An arginine on a loop of the target, met by side chains from two loops of the binder, is the most distinctive residue of this site. The target is a thioredoxin family protein from a Gemmatimonadota bacterium, and the binder is a nanobody, numbered sequentially rather than by an antibody scheme. All structures and binding effects here are computed predictions, not experimental findings.

Target: MKSCSVELVYFSGCPNAGLARDNIRAALLEVGRDDRWVEWDQEEAATPARYKPFSSPTVLVNGQDVQDVMGSPGTGMGRSCRAGDTPSVHQIVKAIRGNG

Starting nanobody: QVQLQESGGGLVMTGGSLRLSCAVSGRTDSINLIAWFRQAPGKEREFVSGMDWIQGNTYSADSVKDRFTISRDKTKNTVYLQMNSLKPEDTAVYYCAALASDSGYLTFARKTFNYWGQGTQVTVSS

The two are predicted to dock like this:
């Protein structure tokens, strides 16, 4: 069985993290995978630096932002929390199936 | 339930190496994450390095990245922390911890871990 990591990157003040969690859960159900993923709170000092430039919320599948068409990592220099940019169920499903 | 017992701590000179072990027993099939935390005197317990028990992915705090490596021996149910290039600021009690949960999201935040070992002292002298 091929491993597939799913990670949610967010900051605790962002109201859209809950929707991202709902969308991850729905995507995992649709593809038949266990209901589990790892989360990183950007405001925690111990969170590795590679997670801090992402917008909140960002979903990574096997380390890749599901909203990143060209595979580029997030390049923002600050936290952003935009409701319209929350990763959708379909984007997450596509990333899981496309990556593996 | 899950039981954790650390070993391998001790006194080591700056630049030296140590390997910590964490013997894991009990209901090991319920574990989702396992991690090492450390606590220096007067400080809060902080995340050092962790592993997704199911998928094997590993994660490390920036302060120990490139120096510490978490690994697992599935045949012995033992988790290791290989610590290289040790510095005086690595001096702390090191704890092995496990997160055992039914489902949902996983985090390496200290408060979510429900099983802890007793700790092993690492002292790095200059």
């Amino acid at each position: 069985m091929k491993s597939c990591s799913v990670e949610l990157v967010y900051f605790s003040g962002c109201p859209n993290a809950g929707l991202a969690r709902d969308n991850i859960r729905a995507a995992l159900l649709e593809v038949g995978r266990d209901d589990r993923w790892v989360e990183w709170d950007q405001e925690e000092a111990a969170t590795p630096a590679r997670y801090k430039p992402f917008s909140s919320p960002t979903v990574l599948v096997n380390g890749q932002d599901v909203q990143d068409v060209m595979g580029s990592p997030g390049t923002g220099m600050g936290r952003s929390c935009r409701a319209g940019d929350t990763p959708s169920v379909h984007q997450i499903v596509k990333a899981i199936r496309g990556n593996g | 339930q899950v039981q954790l017992q650390e070993s391998g701590g001790g006194l080591v000179m700056t630049g030296g190496s140590l390997r910590l072990s964490c013997a894991v027993s009990g209901r090991t099939d319920s574990i989702n994450l396992i991690a090492w935390f450390r606590q220096a005197p007067g400080k809060e317990r902080e995340f050092v390095s962790g592993m997704d028990w199911i998928q094997g992915n590993t994660y490390s705090a920036d302060s120990v990245k490139d120096r510490f490596t978490i690994s697992r021996d599935k045949t012995k149910n033992t988790v290791y922390l290989q610590m290289n290039s040790l510095k005086p600021e690595d001096t702390a009690v090191y704890y092995c911890a496990a997160l055992a949960s039914d489902s949902g999201y996983l985090t390496f935040a200290r408060k979510t871990f429900n099983y802890w070992g007793q700790g092993t002292q690492v002292t790095v002298s200059s």

That arginine is the target's Arg36, and it leads into an exposed strand carrying Val38, Glu39 and Trp40. The nanobody's CDR1 and CDR2 meet the arginine, while CDR3 runs along the strand. Every edit is to the nanobody, and each variant is compared with the template, the best design up to that point.

The first edit, p.Ile54Leu, changes a CDR2 residue that rests against the target's Arg36. The takeaway is that predicted binding holds steady. Leucine makes the same contact, as might be expected of an equally large nonpolar side chain. The template stays.

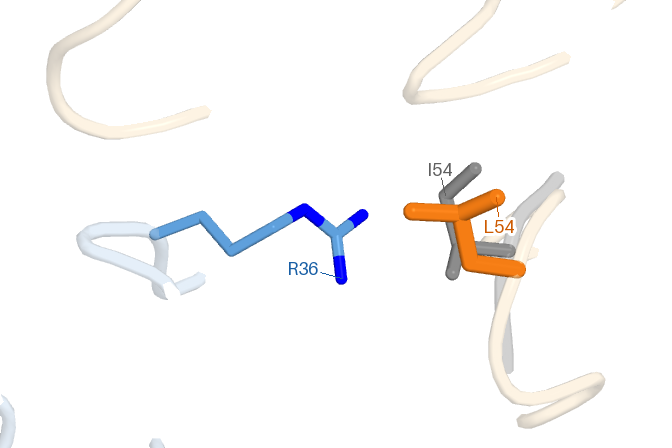
The p.Ile54Leu edit beside target Arg36, with the old side chain gray, the new one orange and target residues blue. Dashes in these pictures mark polar contacts in a single prediction; only those that persist from model to model count as bonds in the text.

Next door, p.Gln55Ala shortens a side chain that only grazes the target's Cys4, Ser5 and Arg36. If it is introduced, binding is predicted to stay about the same. Ala55 hydrogen-bonds to target Ser3 through its backbone, and the glutamine side chain seems to contribute little. The edit is not kept.

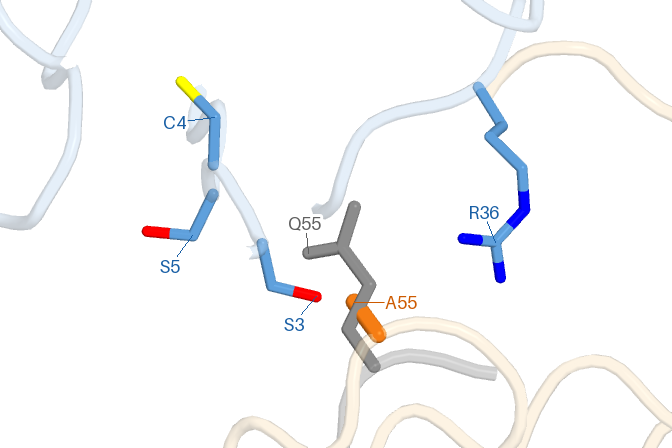
The p.Gln55Ala edit with target Ser3, Cys4, Ser5 and Arg36.

Also in CDR2, p.Asn57Leu replaces a residue that brushes target Ser5. The computed binding call is unchanged relative to the template. Leucine sits more fully against Ser5, but a small polar partner probably offers it little nonpolar surface to bury. Asn57 remains.

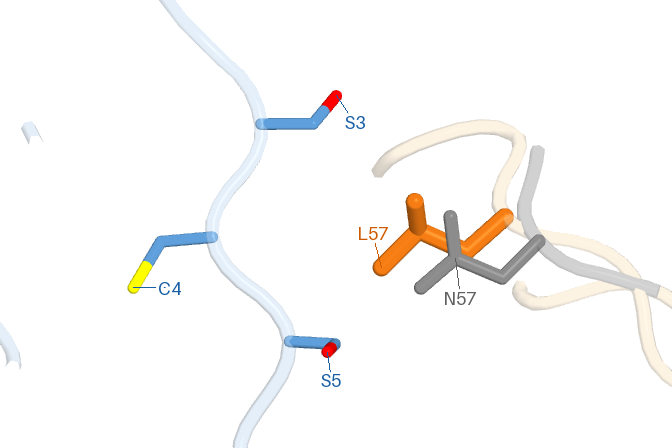
The p.Asn57Leu edit with target Ser3, Cys4 and Ser5.

In CDR3, p.Ser103Lys puts a positive charge at a position with no consistent target contact. The variant is predicted to bind about as strongly. Lysine finds no partner either, and the hydrogen bond from binder Asn32 to target Arg36 disappears without evident cost. The template is unchanged.

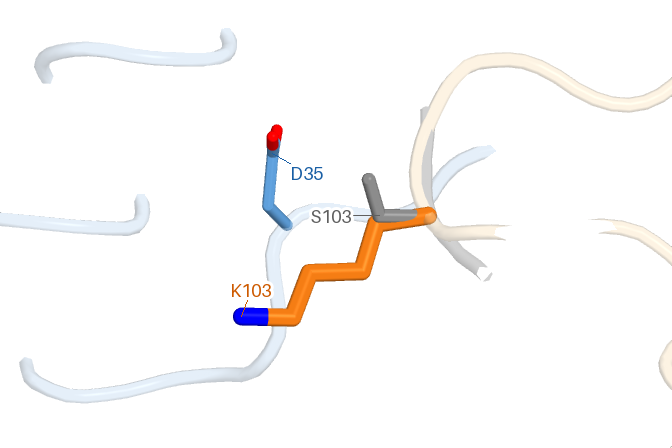
The p.Ser103Lys edit near target Asp35.

The next variant combines p.Asn32Val, p.Asp52Glu and p.Tyr59Gly. Asn32 in CDR1 hydrogen-bonds to target Arg36, Asp52 in CDR2 forms a salt bridge with it, and Tyr59, also in CDR2, lies against target Trp40. Taken together, predicted binding deteriorates sharply. No reliable bound arrangement emerges, so new contacts cannot be read. Disturbing both polar partners of the arginine while deleting an aromatic ring may be too much, though no single edit can be blamed. All are discarded.

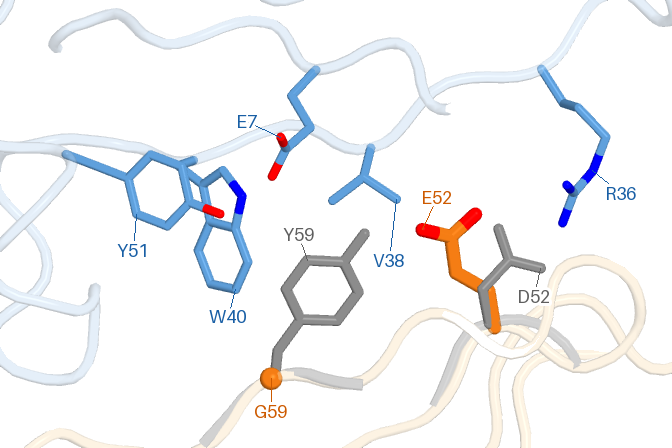
The p.Asp52Glu and p.Tyr59Gly edits, overlaid on the template's pose, with target Glu7, Arg36, Val38, Trp40 and Tyr51.

The pair p.Asn57Phe and p.Leu106Asp alters the light contact with target Ser5 and a CDR3 leucine that covers target Val38 while pairing, backbone to backbone, with Trp37 and Glu39. If both are introduced, binding is expected to weaken. Phe57 spreads over Ser3, Cys4 and Ser5. Asp106 keeps the backbone bonds and gains a salt bridge to Arg36, but loses the Val38 contact. An exposed ion pair may be poor compensation for nonpolar burial, although the phenylalanine could share the blame. Neither is kept.

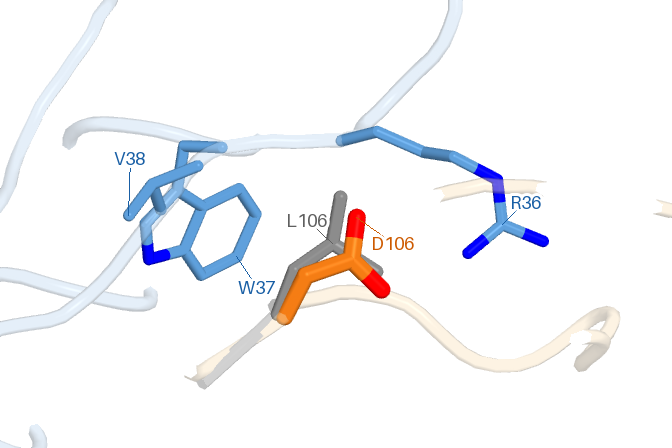
The p.Leu106Asp edit with target Arg36, Trp37 and Val38.

Another variant carries p.Ile54Val, p.Tyr105Phe and p.Phe108Lys. Ile54 touches target Arg36. In CDR3, Tyr105 lies against the target's Arg21, Trp37 and Glu39, and Phe108 covers Val38 and Trp40. The computed call is greatly weakened relative to the template, which stays. The model cannot place this binder with confidence. Two edits are conservative, so the likeliest cause is the charged lysine facing a nonpolar patch.

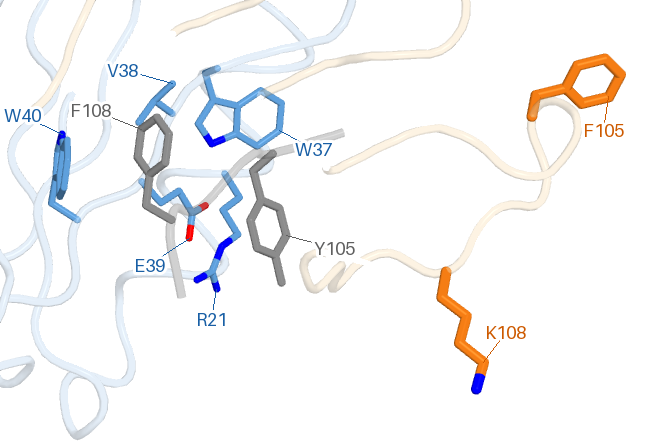
The p.Tyr105Phe and p.Phe108Lys edits, overlaid on the template's pose, with target Arg21 and Trp37 through Trp40.

With p.Ile54Pro, p.Tyr59Leu and p.Tyr105Leu, the contact with target Arg36 changes along with both tyrosines, one on Trp40 and the other on Arg21, Trp37 and Glu39. This variant is predicted to bind far less strongly and is dropped. Its placement is again uncertain. Proline may distort CDR2, or leucine may fail to replace the flat ring at position 59, but the effects cannot be separated.

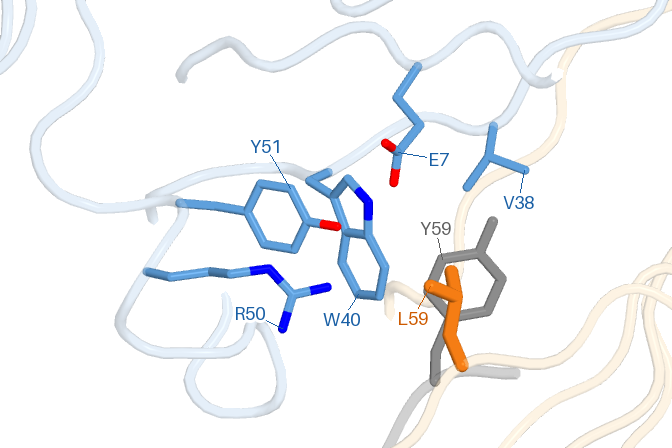
The p.Tyr59Leu edit with target Glu7, Val38, Trp40, Arg50 and Tyr51.

On its own, p.Ile54Ser puts a small polar group where isoleucine leans on target Arg36. The takeaway is that modelled binding holds steady. Serine hardly reaches the arginine, and binder Asn32 loses its hydrogen bond to it, suggesting that neither contact is essential here. The template keeps Ile54.

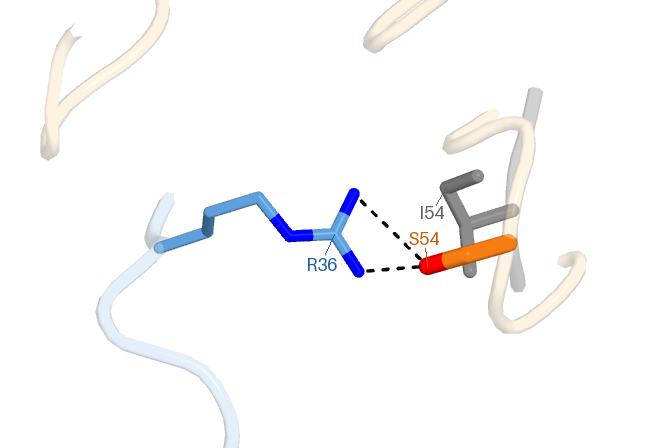
The p.Ile54Ser edit beside target Arg36.

The next set is p.Asn32Asp, p.Ser101Thr and p.Ala109Tyr. Asn32 hydrogen-bonds to target Arg36, while the two CDR3 residues have no lasting target contact. If these edits are introduced, binding is predicted to improve. Asp32 forms a salt bridge and a backbone hydrogen bond with Arg36. Tyr109 reaches the target's Asp41 and Glu44 and hydrogen-bonds to the Asp41 backbone, while Thr101 stays uninvolved. Charge pairing and a wider interface are both plausible reasons, and all three edits pass into the new template.

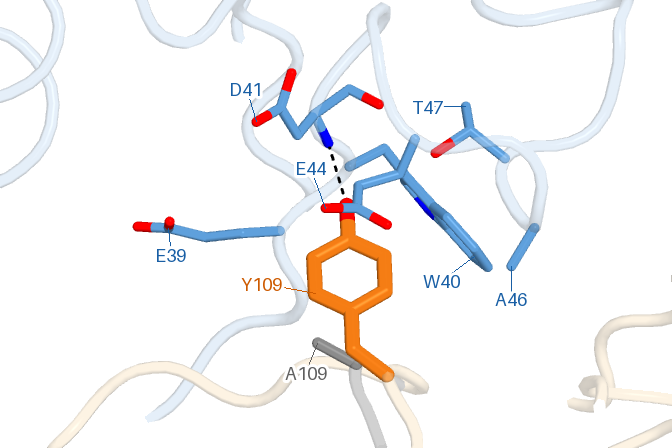
The p.Ala109Tyr edit with target Glu39, Trp40, Asp41, Glu44, Ala46 and Thr47.

On that template come p.Ile54Ala, p.Tyr59Asn and p.Tyr109Leu. Ile54 still touches target Arg36, Tyr59 now spans Glu7, Val38 and Trp40, and Tyr109 holds Asp41 and Glu44. The computed call is much weaker binding, with no dependable picture of the complex. Since position 54 has already tolerated a small residue, losing one or both tyrosines is the more likely cause. The template stands.

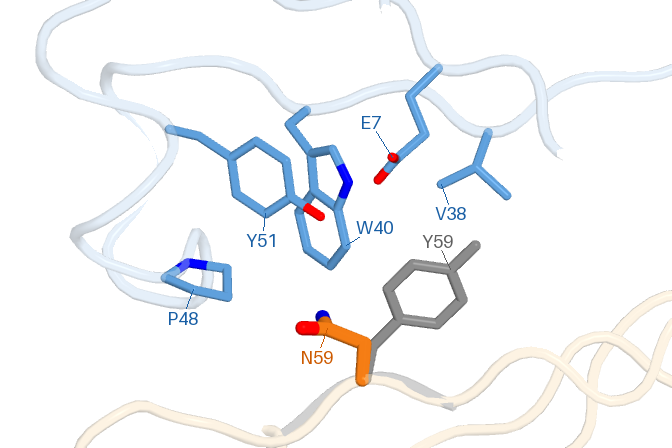
The p.Tyr59Asn edit, overlaid on the template's pose, with target Glu7, Val38, Trp40, Pro48 and Tyr51.

Together, p.Tyr59Glu and p.Phe108Leu replace the two rings that share the target's Val38 and Trp40. The variant is predicted to bind far less strongly and is set aside. No convincing docking results. The patch probably loses much of its cover, and glutamate would also bring a negative charge near target Glu7.

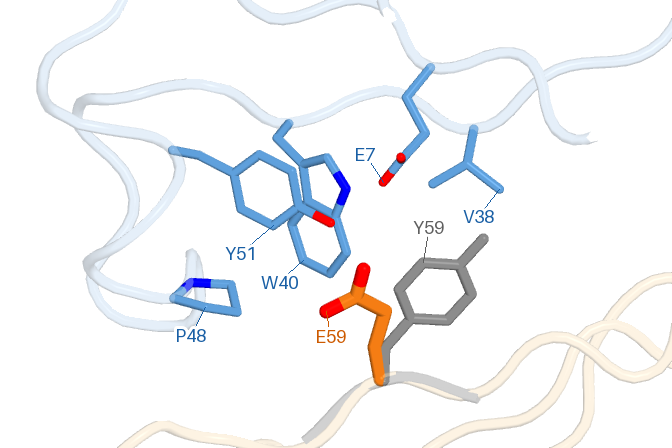
The p.Tyr59Glu edit, overlaid on the template's pose, with target Glu7, Val38, Trp40, Pro48 and Tyr51.

Two CDR3 residues grow with p.Gly104Leu and p.Phe108Trp. Gly104 pairs with the backbone of target Trp37, and Phe108 covers Val38 and Trp40. Overall, predicted binding holds steady. Leu104 lies against the target's Arg25 and Trp37 without the backbone bond, and Trp108 retains only Trp40. Arg36 loses its contacts with binder Asp52, Ile54 and the Asp32 backbone, but gains backbone bonds from Thr101 and Ser103, while binder Gln55 bonds to target Asp35. Gains and losses appear to cancel, and neither edit is kept.

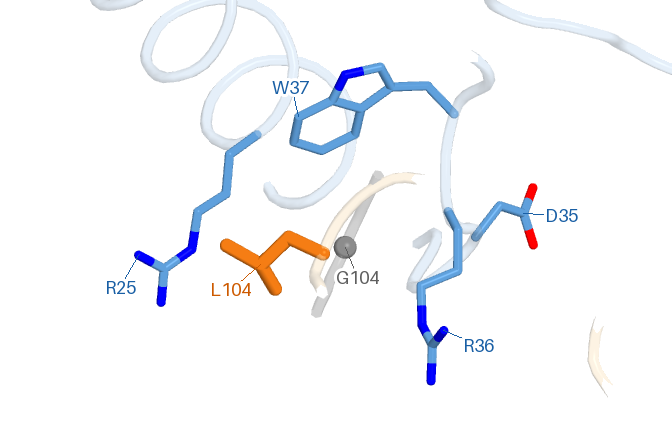
The p.Gly104Leu edit with target Arg25, Asp35, Arg36 and Trp37.

The single edit p.Gly104Ser adds a small hydroxyl-bearing side chain to the residue paired with target Trp37. If it is introduced, binding is expected to improve. Serine preserves that pairing, nestles against Asp35 and Trp37, and hydrogen-bonds to both the side chain and backbone of Asp35. Farther away, framework Asp62 gains a bond to the backbone of target Arg50. Serine seems small enough to add polar contacts without displacing the loop, and it joins the template.

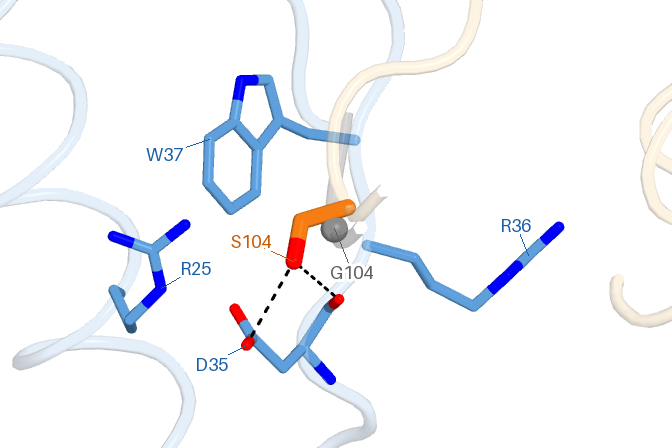
The p.Gly104Ser edit with target Arg25, Asp35, Arg36 and Trp37.

In the same loop, p.Asp102Thr changes a residue with no regular target contact, and p.Tyr105Thr removes the ring lying on the target's Arg21, Trp37 and Glu39. The computed call is improved relative to the template. Thr102 makes no steady contact, and Thr105 keeps Trp37 and Glu39 but gives up Arg21, so the contacts do not explain the gain. Threonine's preference for an extended backbone may help, as may removing a negative charge near an acidic surface. Both edits carry forward.

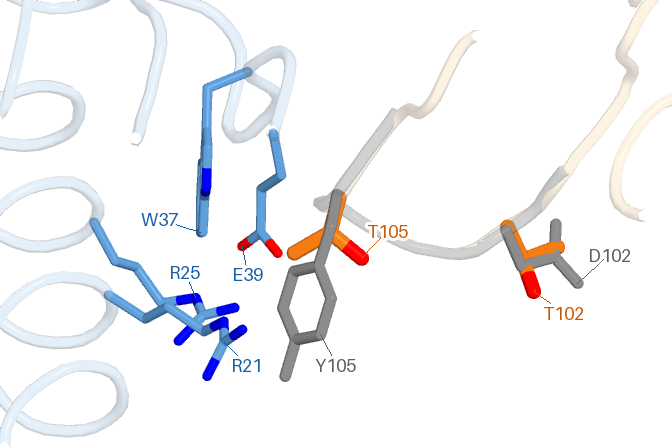
The p.Tyr105Thr and p.Asp102Thr edits with target Arg21, Arg25, Trp37 and Glu39.

A further variant joins p.Ile54Ser, p.Thr105Tyr and p.Leu106Ile. Ile54 touches target Arg36, Thr105 touches Trp37 and Glu39, and Leu106 lies along Arg36, Trp37 and Val38 while pairing with the strand's backbone. It is predicted to bind far less strongly, with no trustworthy pose, and is not adopted. Ser54 and Tyr105 were each compatible with earlier complexes, so suspicion falls on isoleucine, whose branch near the backbone may fit poorly. The combination itself could also be responsible.

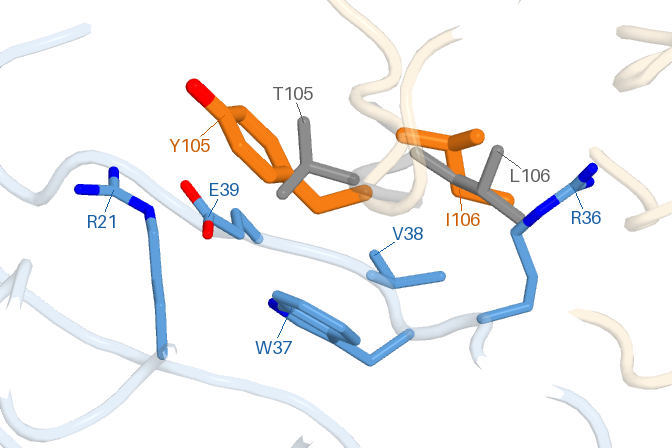
The p.Leu106Ile and p.Thr105Tyr edits with target Arg21 and Arg36 through Glu39.

The edits p.Ile54Tyr, p.Ser104Leu and p.Thr105Asp affect the contact with target Arg36, the serine bonded to Asp35 and Trp37, and the threonine on Trp37 and Glu39. The takeaway is that predicted binding deteriorates severely, and the template stays. The bound arrangement is unresolved. Leucine cannot make the hydroxyl's bonds, aspartate may be repelled by Glu39, and tyrosine may crowd Arg36, but none is tested alone.

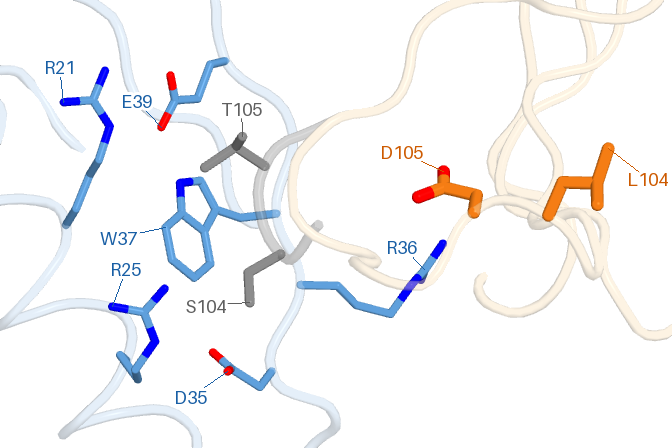
The p.Ser104Leu and p.Thr105Asp edits, overlaid on the template's pose, with target Arg21, Arg25, Asp35, Arg36, Trp37 and Glu39.

The best design overall carries p.Asn32Asp, p.Ser101Thr, p.Asp102Thr, p.Gly104Ser, p.Tyr105Thr and p.Ala109Tyr. It is predicted to bind far better than the starting nanobody, and its interface is modelled with confidence.

Final nanobody: QVQLQESGGGLVMTGGSLRLSCAVSGRTDSIDLIAWFRQAPGKEREFVSGMDWIQGNTYSADSVKDRFTISRDKTKNTVYLQMNSLKPEDTAVYYCAALATTSSTLTFYRKTFNYWGQGTQVTVSS

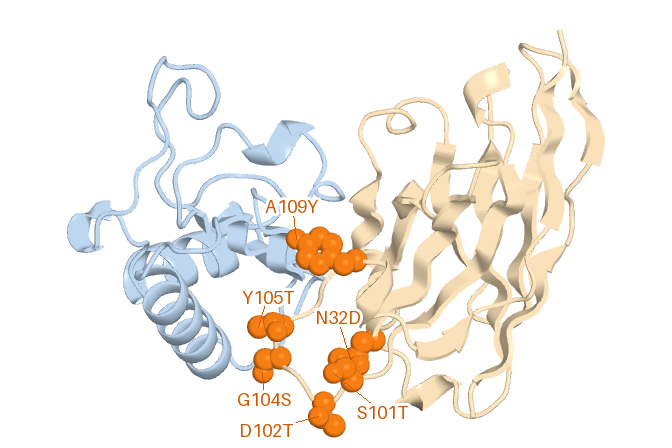
The final complex, with the target pale blue, the binder pale orange and side chains that differ from the start as orange spheres.

The predictions favor a binder that pairs with the target's Trp37 and Glu39 backbone through positions 104 and 106, with acidic residues at 32 and 52 meeting Arg36. They favor a small hydrogen-bonding side chain at 104 for Asp35, the only gain traced to a single edit. They also favor leucine at 106 and aromatic rings at 59 and 108 over the target's Val38 and Trp40. Threonine at 105 and tyrosine at 109, which reaches Asp41, Glu44, Ala46 and Thr47, belong to the preferred design, though each arrived with other edits. Framework Ser60, Asp62 and Lys65 complete the interface around target Arg50, while the single edits at binder positions 54, 55, 57 and 103 make little predicted difference.

On evidence from combined edits, the predictions argue against removing the rings at 59 and 108, replacing Leu106, putting charge on the Val38 and Trp40 patch, or placing an acid beside the target's Glu7 or Glu39.